User: The target is a bacterial DUF3859 domain-containing protein.

Target sequence: MAKKKPDVSMHSHGLYDGWDRESKDLPNLVKITTEIETALDVEFGYILRIRNARNSKITFRIEHPPFKGPGGGIAPPFVGELYVKTNDFRFFLGDTIWAPVEDKRGEWRLITWLDGEKVADKTLTMV

Starting minibinder: MATEAERERRERLARELYERLERKAEEYEARTGKKASPAAVAYFFLSVGRFFRVFRQIIGDDDDDDEAQDRLLLDSIESSYDLYLEQQ

The two are predicted to dock like this:
Amino acid sequence: MAKKKPDVSMHSHGLYDGWDRESKDLPNLVKITTEIETALDVEFGYILRIRNARNSKITFRIEHPPFKGPGGGIAPPFVGELYVKTNDFRFFLGDTIWAPVEDKRGEWRLITWLDGEKVADKTLTMV
Amino acid sequence: MATEAERERRERLARELYERLERKAEEYEARTGKKASPAAVAYFFLSVGRFFRVFRQIIGDDDDDDEAQDRLLLDSIESSYDLYLEQQ
């Protein structure tokens, strides 16, 4: 019994246009790059194309510079999970720079798993 | 500008989310003996606001029923909260 194997490719990475809270569309790529200027409201990340994986679980993790969170400790990695909706799915993982800006400078490692298998692991440097 | 009805819906969602997360934290404490720290809760709420676009990718905004979309959003955020609790 053979099933189509999930196929994941990185469609794009780098600098994207700003996040629109009222839009359901993925952000538009502005520049393919692994180095992005750190400024307020800059949006960065990657878009994956995930095929043959409807109903599979995406788990993601963003390891970020050691900025402090509420309560004064180092903020833990950002994590989450969601399900693939279609057999040809585009998934954006990323972040938008917020104030204070300076403590977001550094390496941001964006990791995606599909049903427990790592399918993307990209580091972007906020300079 | 958001309408009065949209504002009330958002406030209801926020209240229900908070209640779900409190129950999840209580269940976690009962299972493990560990409390959800105030810092972990605050980080999660910060993360939700920042990752809202990520979570919207699963609700399928193509004429889906608002109640069904709200439920999927809440379920996804709640499931993600479990990951935060397990990290502390």

Advisor: All structures and binding outcomes here come from computational prediction, not from experiment.

User: What happens if the first step mutates the binder with F51S, R53N, R56E and Y84K?

Advisor: The variant scores far below the starting design, which remains the template. On binder helix 2, F51 packs against target F78, R53 lies on target W19, and R56 grazes target K24. Y84, on helix 3, covers target F78 and V79 and hydrogen-bonds to the V79 backbone. The variant has no reliable pose. Losing two aromatic rings around F78 may matter, but no mutation is isolated.

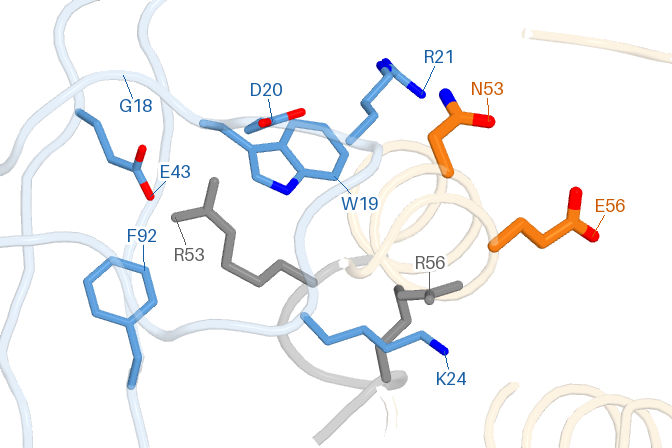
R53N and R56E overlaid on the earlier pose near target W19, R21 and K24, with old side chains gray, new ones orange and target residues blue. Only one of the repeated predictions is pictured each time, with dashes for its possible hydrogen bonds; the discussion ignores those that don't recur across predictions.

User: How about R50K, S80E, L83E and Q87S?

Advisor: This set is predicted to be highly damaging and is dropped. Binder R50 rests on target F78 and forms a salt bridge with D95, while binder S80, L83 and Q87 line the target's V79–E81 stretch. No dependable pose emerges. Two new carboxylates near target E81 could be repelled, though the other mutations may contribute.

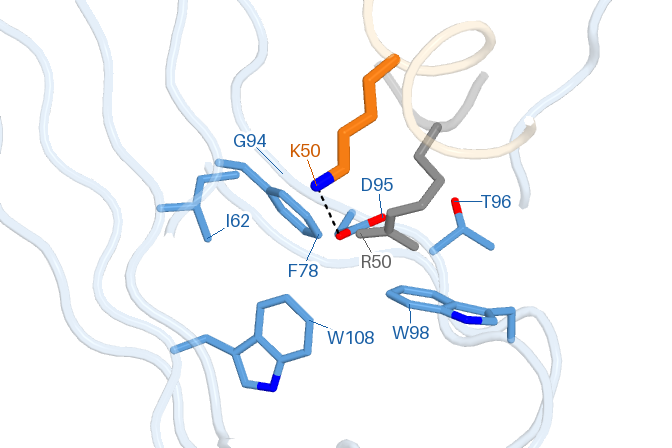
R50K beside target F78, D95 and W98.

User: And I59W, in the loop after helix 2?

Advisor: It is predicted to be tolerated, with no real gain, so the template stays. Isoleucine has no persistent target contact, and tryptophan only brushes target K24, so the large ring apparently finds little to bury itself against.

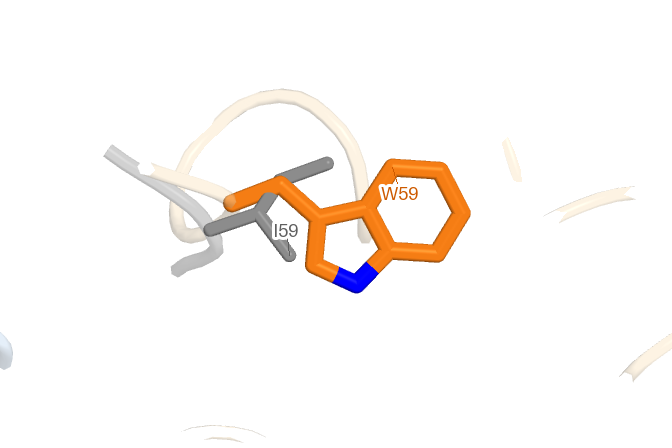
I59W, with no target residue close enough to draw.

User: What do Y43K, S47G, R53F and S80K do together?

Advisor: They are expected to reduce affinity sharply and are discarded. Binder Y43 nestles among target G69, P70 and I74–P76 and hydrogen-bonds to the G73 backbone. Binder S47, R53 and S80 touch target F78, W19 and G80, respectively. The variant cannot be placed with confidence. Lysine probably replaces a ring poorly against prolines, and glycine can weaken a helix, but the blame cannot be divided.

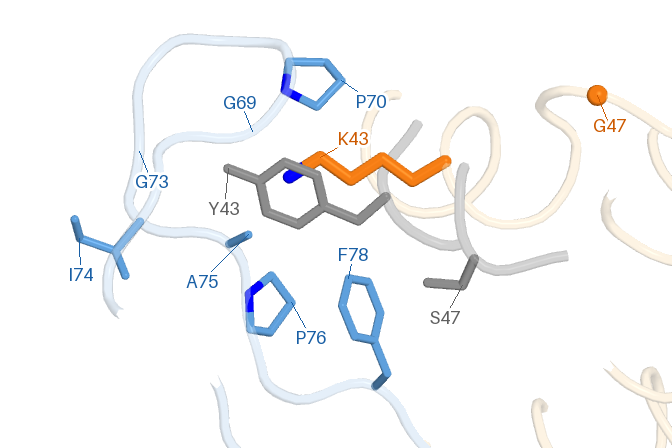
Y43K and S47G overlaid on the earlier pose near target P70, P76 and F78.

User: What about S80G alone?

Advisor: It scores far below the template and is set aside. Binder S80 sits against target G80 and hydrogen-bonds to the E81 backbone, whereas the glycine variant has no trustworthy pose. Removing the hydroxyl and loosening helix 3 are both plausible causes.

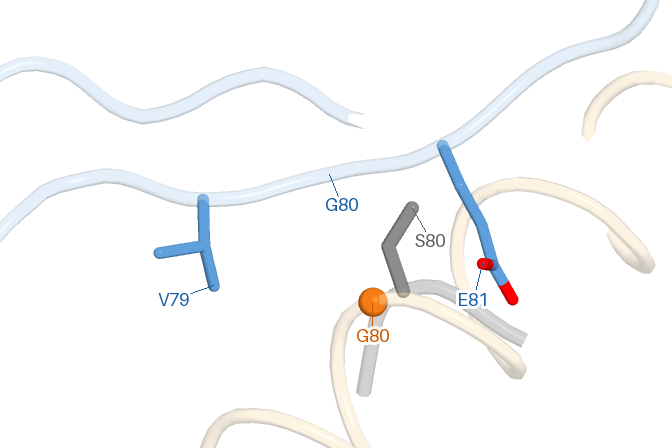
S80G overlaid on the earlier pose beside target V79, G80 and E81.

User: And its neighbor, S79M?

Advisor: This mutation is expected to enhance affinity and joins the template. Serine hydrogen-bonds to target E81, while methionine packs on target V79, a natural partner for a flexible nonpolar chain. The pose also shifts: binder L46 reaches target W98, binder E6 pairs with target K24, and binder S80 loses its hydrogen bond. The gain may owe as much to this repositioning as to methionine's own contact.

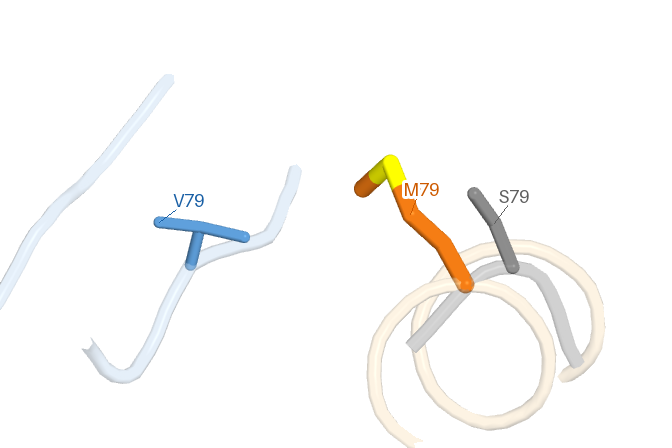
S79M near target V79, with the old binder overlaid on the new pose.

User: Suppose the binder takes K24R, D70G, R71Q and S80I.

Advisor: That combination scores below the template and is not kept. None of the four original residues holds a steady target contact, and of the replacements only I80 skims the target, at P77 and V79. Elsewhere, binder A42 loses target P70 and binder Y43 loses P76. Glycine and a branched residue may unsettle helix 3, although neither is tested separately here.

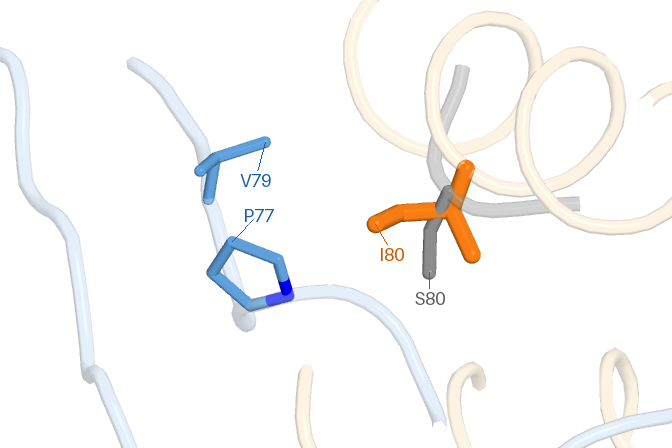
S80I near target P77 and V79.

User: How do R56H and M79Q fare?

Advisor: The pair is predicted to be severely damaging, so the template stands. Binder R56 now lies on target W19 and P27 and forms a salt bridge with E43, while binder M79 covers target V79. The variant gives no reliable pose. Histidine lacks arginine's reach and dependable charge, and glutamine is more polar than methionine, so either could be responsible.

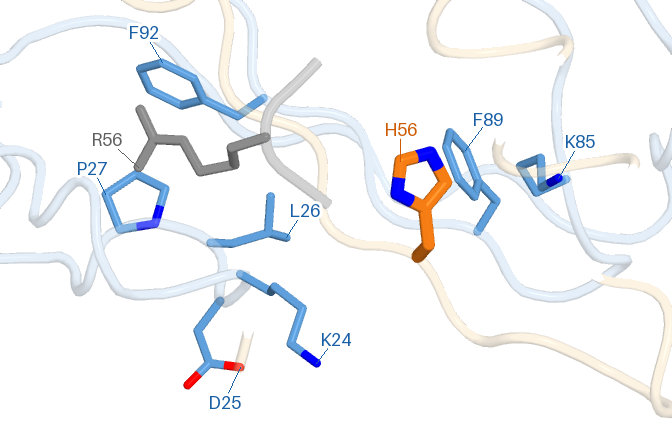
R56H overlaid on the earlier pose near target K24, L26 and P27.

User: What about Q69N on helix 3?

Advisor: It is expected to reduce affinity and is left out. Both amides hydrogen-bond to the backbone of target Y83, but the shorter asparagine gives up glutamine's packing on L82 and Y83. Binder Y43 also slips off target P70 and P76, so poorer packing may explain the decline.

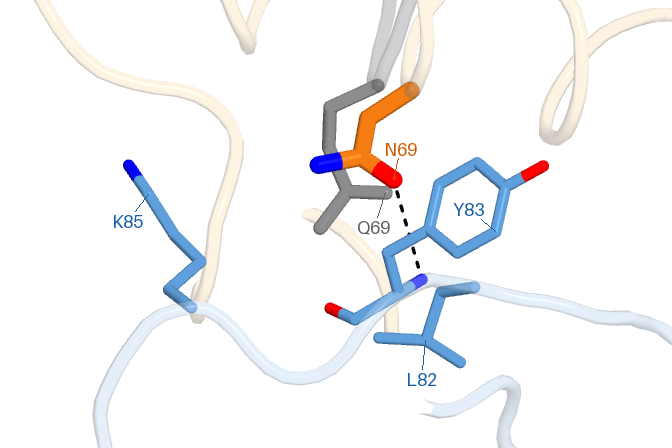
Q69N beside target L82, Y83 and K85.

User: And S47N on helix 2?

Advisor: This one is predicted to be advantageous, and the template now carries N47. Neither residue touches the target consistently in this pose, so the contacts do not explain the improvement.

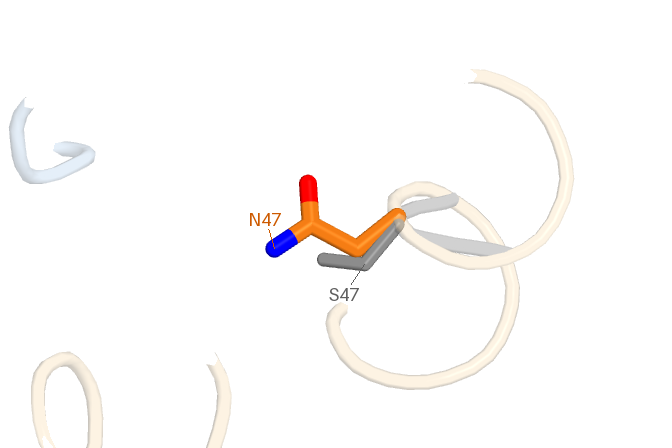
S47N, with no target residue within drawing range.

User: What does F44V do?

Advisor: It scores far below the template, which keeps F44. Neither side chain steadily contacts the target, yet binder L46 loses target W98 and binder F51 loses target V79. The ring may support the position of helix 2 indirectly.

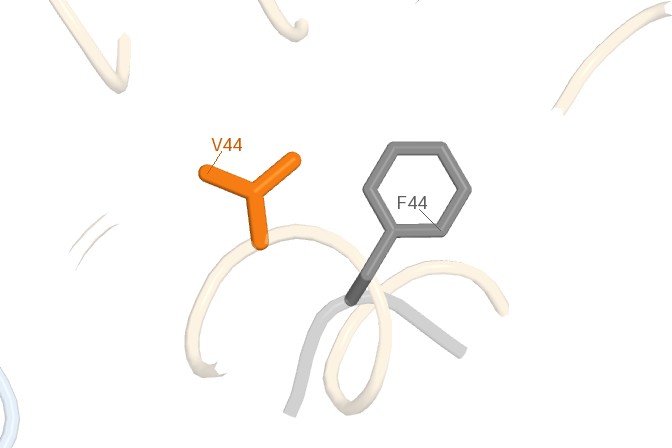
F44V, with no target residue near enough to show.

User: How does V54I turn out?

Advisor: It is predicted to be strongly damaging and is not adopted. Binder V54 sits among target F60, F78 and F91, and isoleucine adds L93. However, binder F51 loses target F60, A42 loses P70 and L46 loses W98. In this background, the extra carbon may disturb neighboring packing.

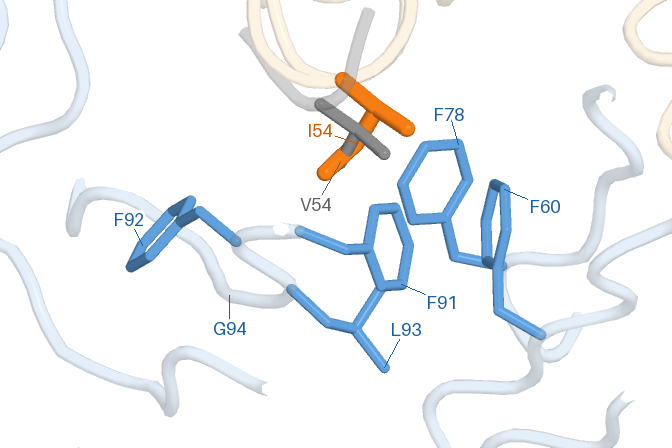
V54I among target F60, F78, F91 and L93.

User: What if V54I and Q69N come together?

Advisor: The pair scores above the template, and both are carried forward. Binder I54 keeps the three target phenylalanines and adds F92 and L93. N69, like the glutamine it replaces, packs on target Y83 and bonds to its backbone. Binder A68 also gains Y83, and binder D61 pairs with target K85. Each mutation lowers the prediction alone, though Q69N did so before N47 was present. Perhaps a larger residue at one site and a smaller one at the other let the binder settle better.

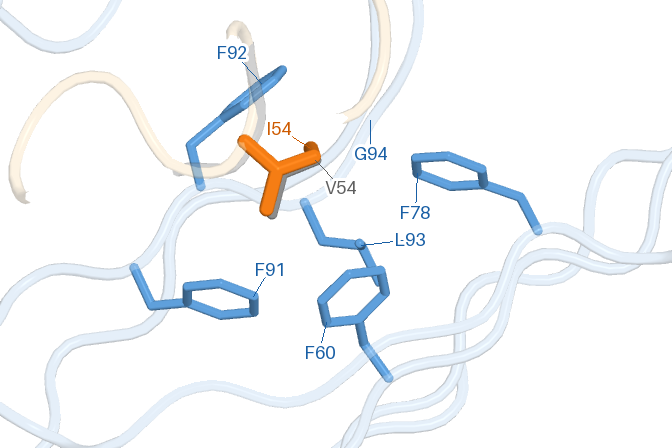
V54I beside target F60, F78, F91, F92 and L93.

User: What about S80V?

Advisor: It is expected to reduce affinity greatly, so serine stays. Binder S80 has no steady contact here, and valine merely grazes target P76, P77 and V79, while binder A42, L46 and I54 each lose a contact. No replacement tried at this position appears in an improved design, suggesting that a small polar side chain fits best.

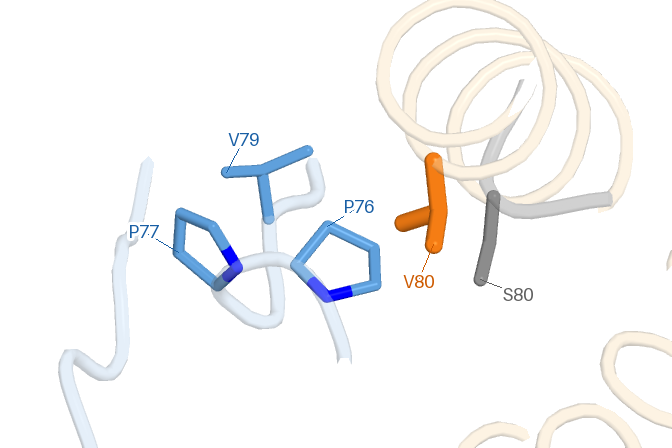
S80V near target P76, P77 and V79.

User: And F44V, L46A, I58V and D65G together?

Advisor: The set is predicted to be advantageous and becomes the template. Binder I58 packs on target L82 and K85, whereas V58 packs on L82 and F89 and makes a backbone hydrogen bond to K85. A46 gives up target W98, and positions 44 and 65 remain without steady contacts. Binder F55 gains target F60, and binder R56 bonds to the backbones of target R21 and S23. Smaller side chains may allow a different fit, but none earns individual credit, particularly as F44V is damaging alone in an earlier template.

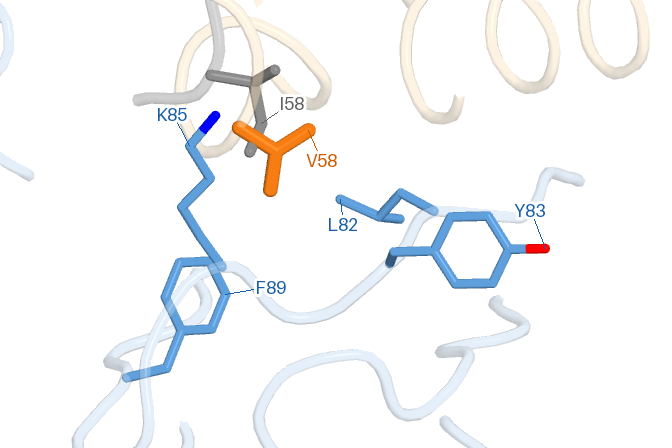
I58V near target L82, K85 and F89.

User: What does I59W do in this template?

Advisor: It scores about level with the template and is not retained. Isoleucine has no steady contact, while W59 makes a backbone hydrogen bond to target K24. Binder D61 loses its salt bridge to that lysine as binder D64 gains one with target K85, so gains and losses may cancel.

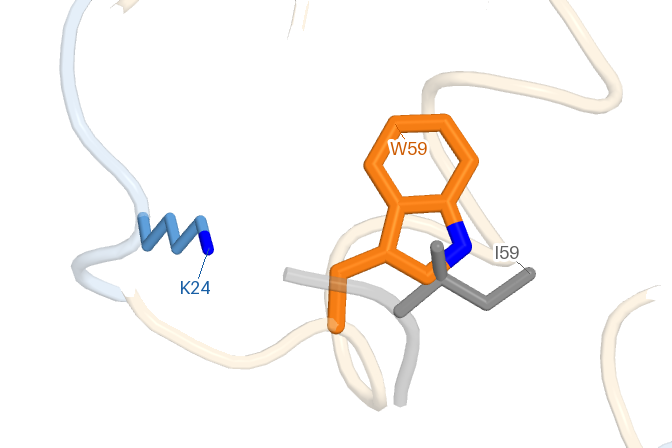
I59W beside target K24.

User: Which design is best overall?

Advisor: The one carrying F44V, L46A, S47N, V54I, I58V, D65G, Q69N and S79M. It scores far above the start, with a confidently predicted interface.

Its sequence: MATEAERERRERLARELYERLERKAEEYEARTGKKASPAAVAYVFANVGRFFRIFRQVIGDDDDGDEANDRLLLDSIEMSYDLYLEQQ

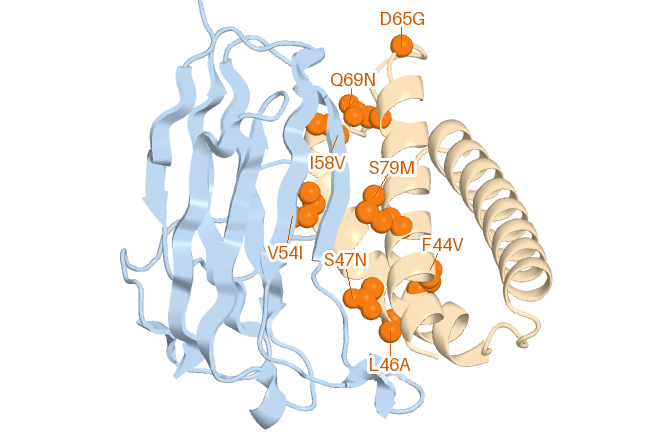
The final complex, with the target pale blue, the binder pale orange and side chains that differ from the start as orange spheres.

User: What does this target want from a binder?

Advisor: The predictions favor a nonpolar center on helix 2: binder F51, I54, F55 and V58 cover target F60, F78, L82, F89, F91 and L93. Long arginines border it, with R50 pairing with target D95, and R53 and R56 lying on target W19. Binder tyrosines 43 and 84 pack against target P70 and P76.

Along helix 3, the predictions favor methionine at 79 against target V79, and small polar residues, N69 and S76, bonding to the backbones of target Y83 and E81. The binder's loop aspartates 61 and 66 complement target K24 and K85.

They argue against replacing binder S80 and, less conclusively because those mutations come in groups, against swapping interface aromatics for polar residues or shortening the arginines. Size changes at 44, 54 and 69 are favored only in combination, so each needs judging in its full background.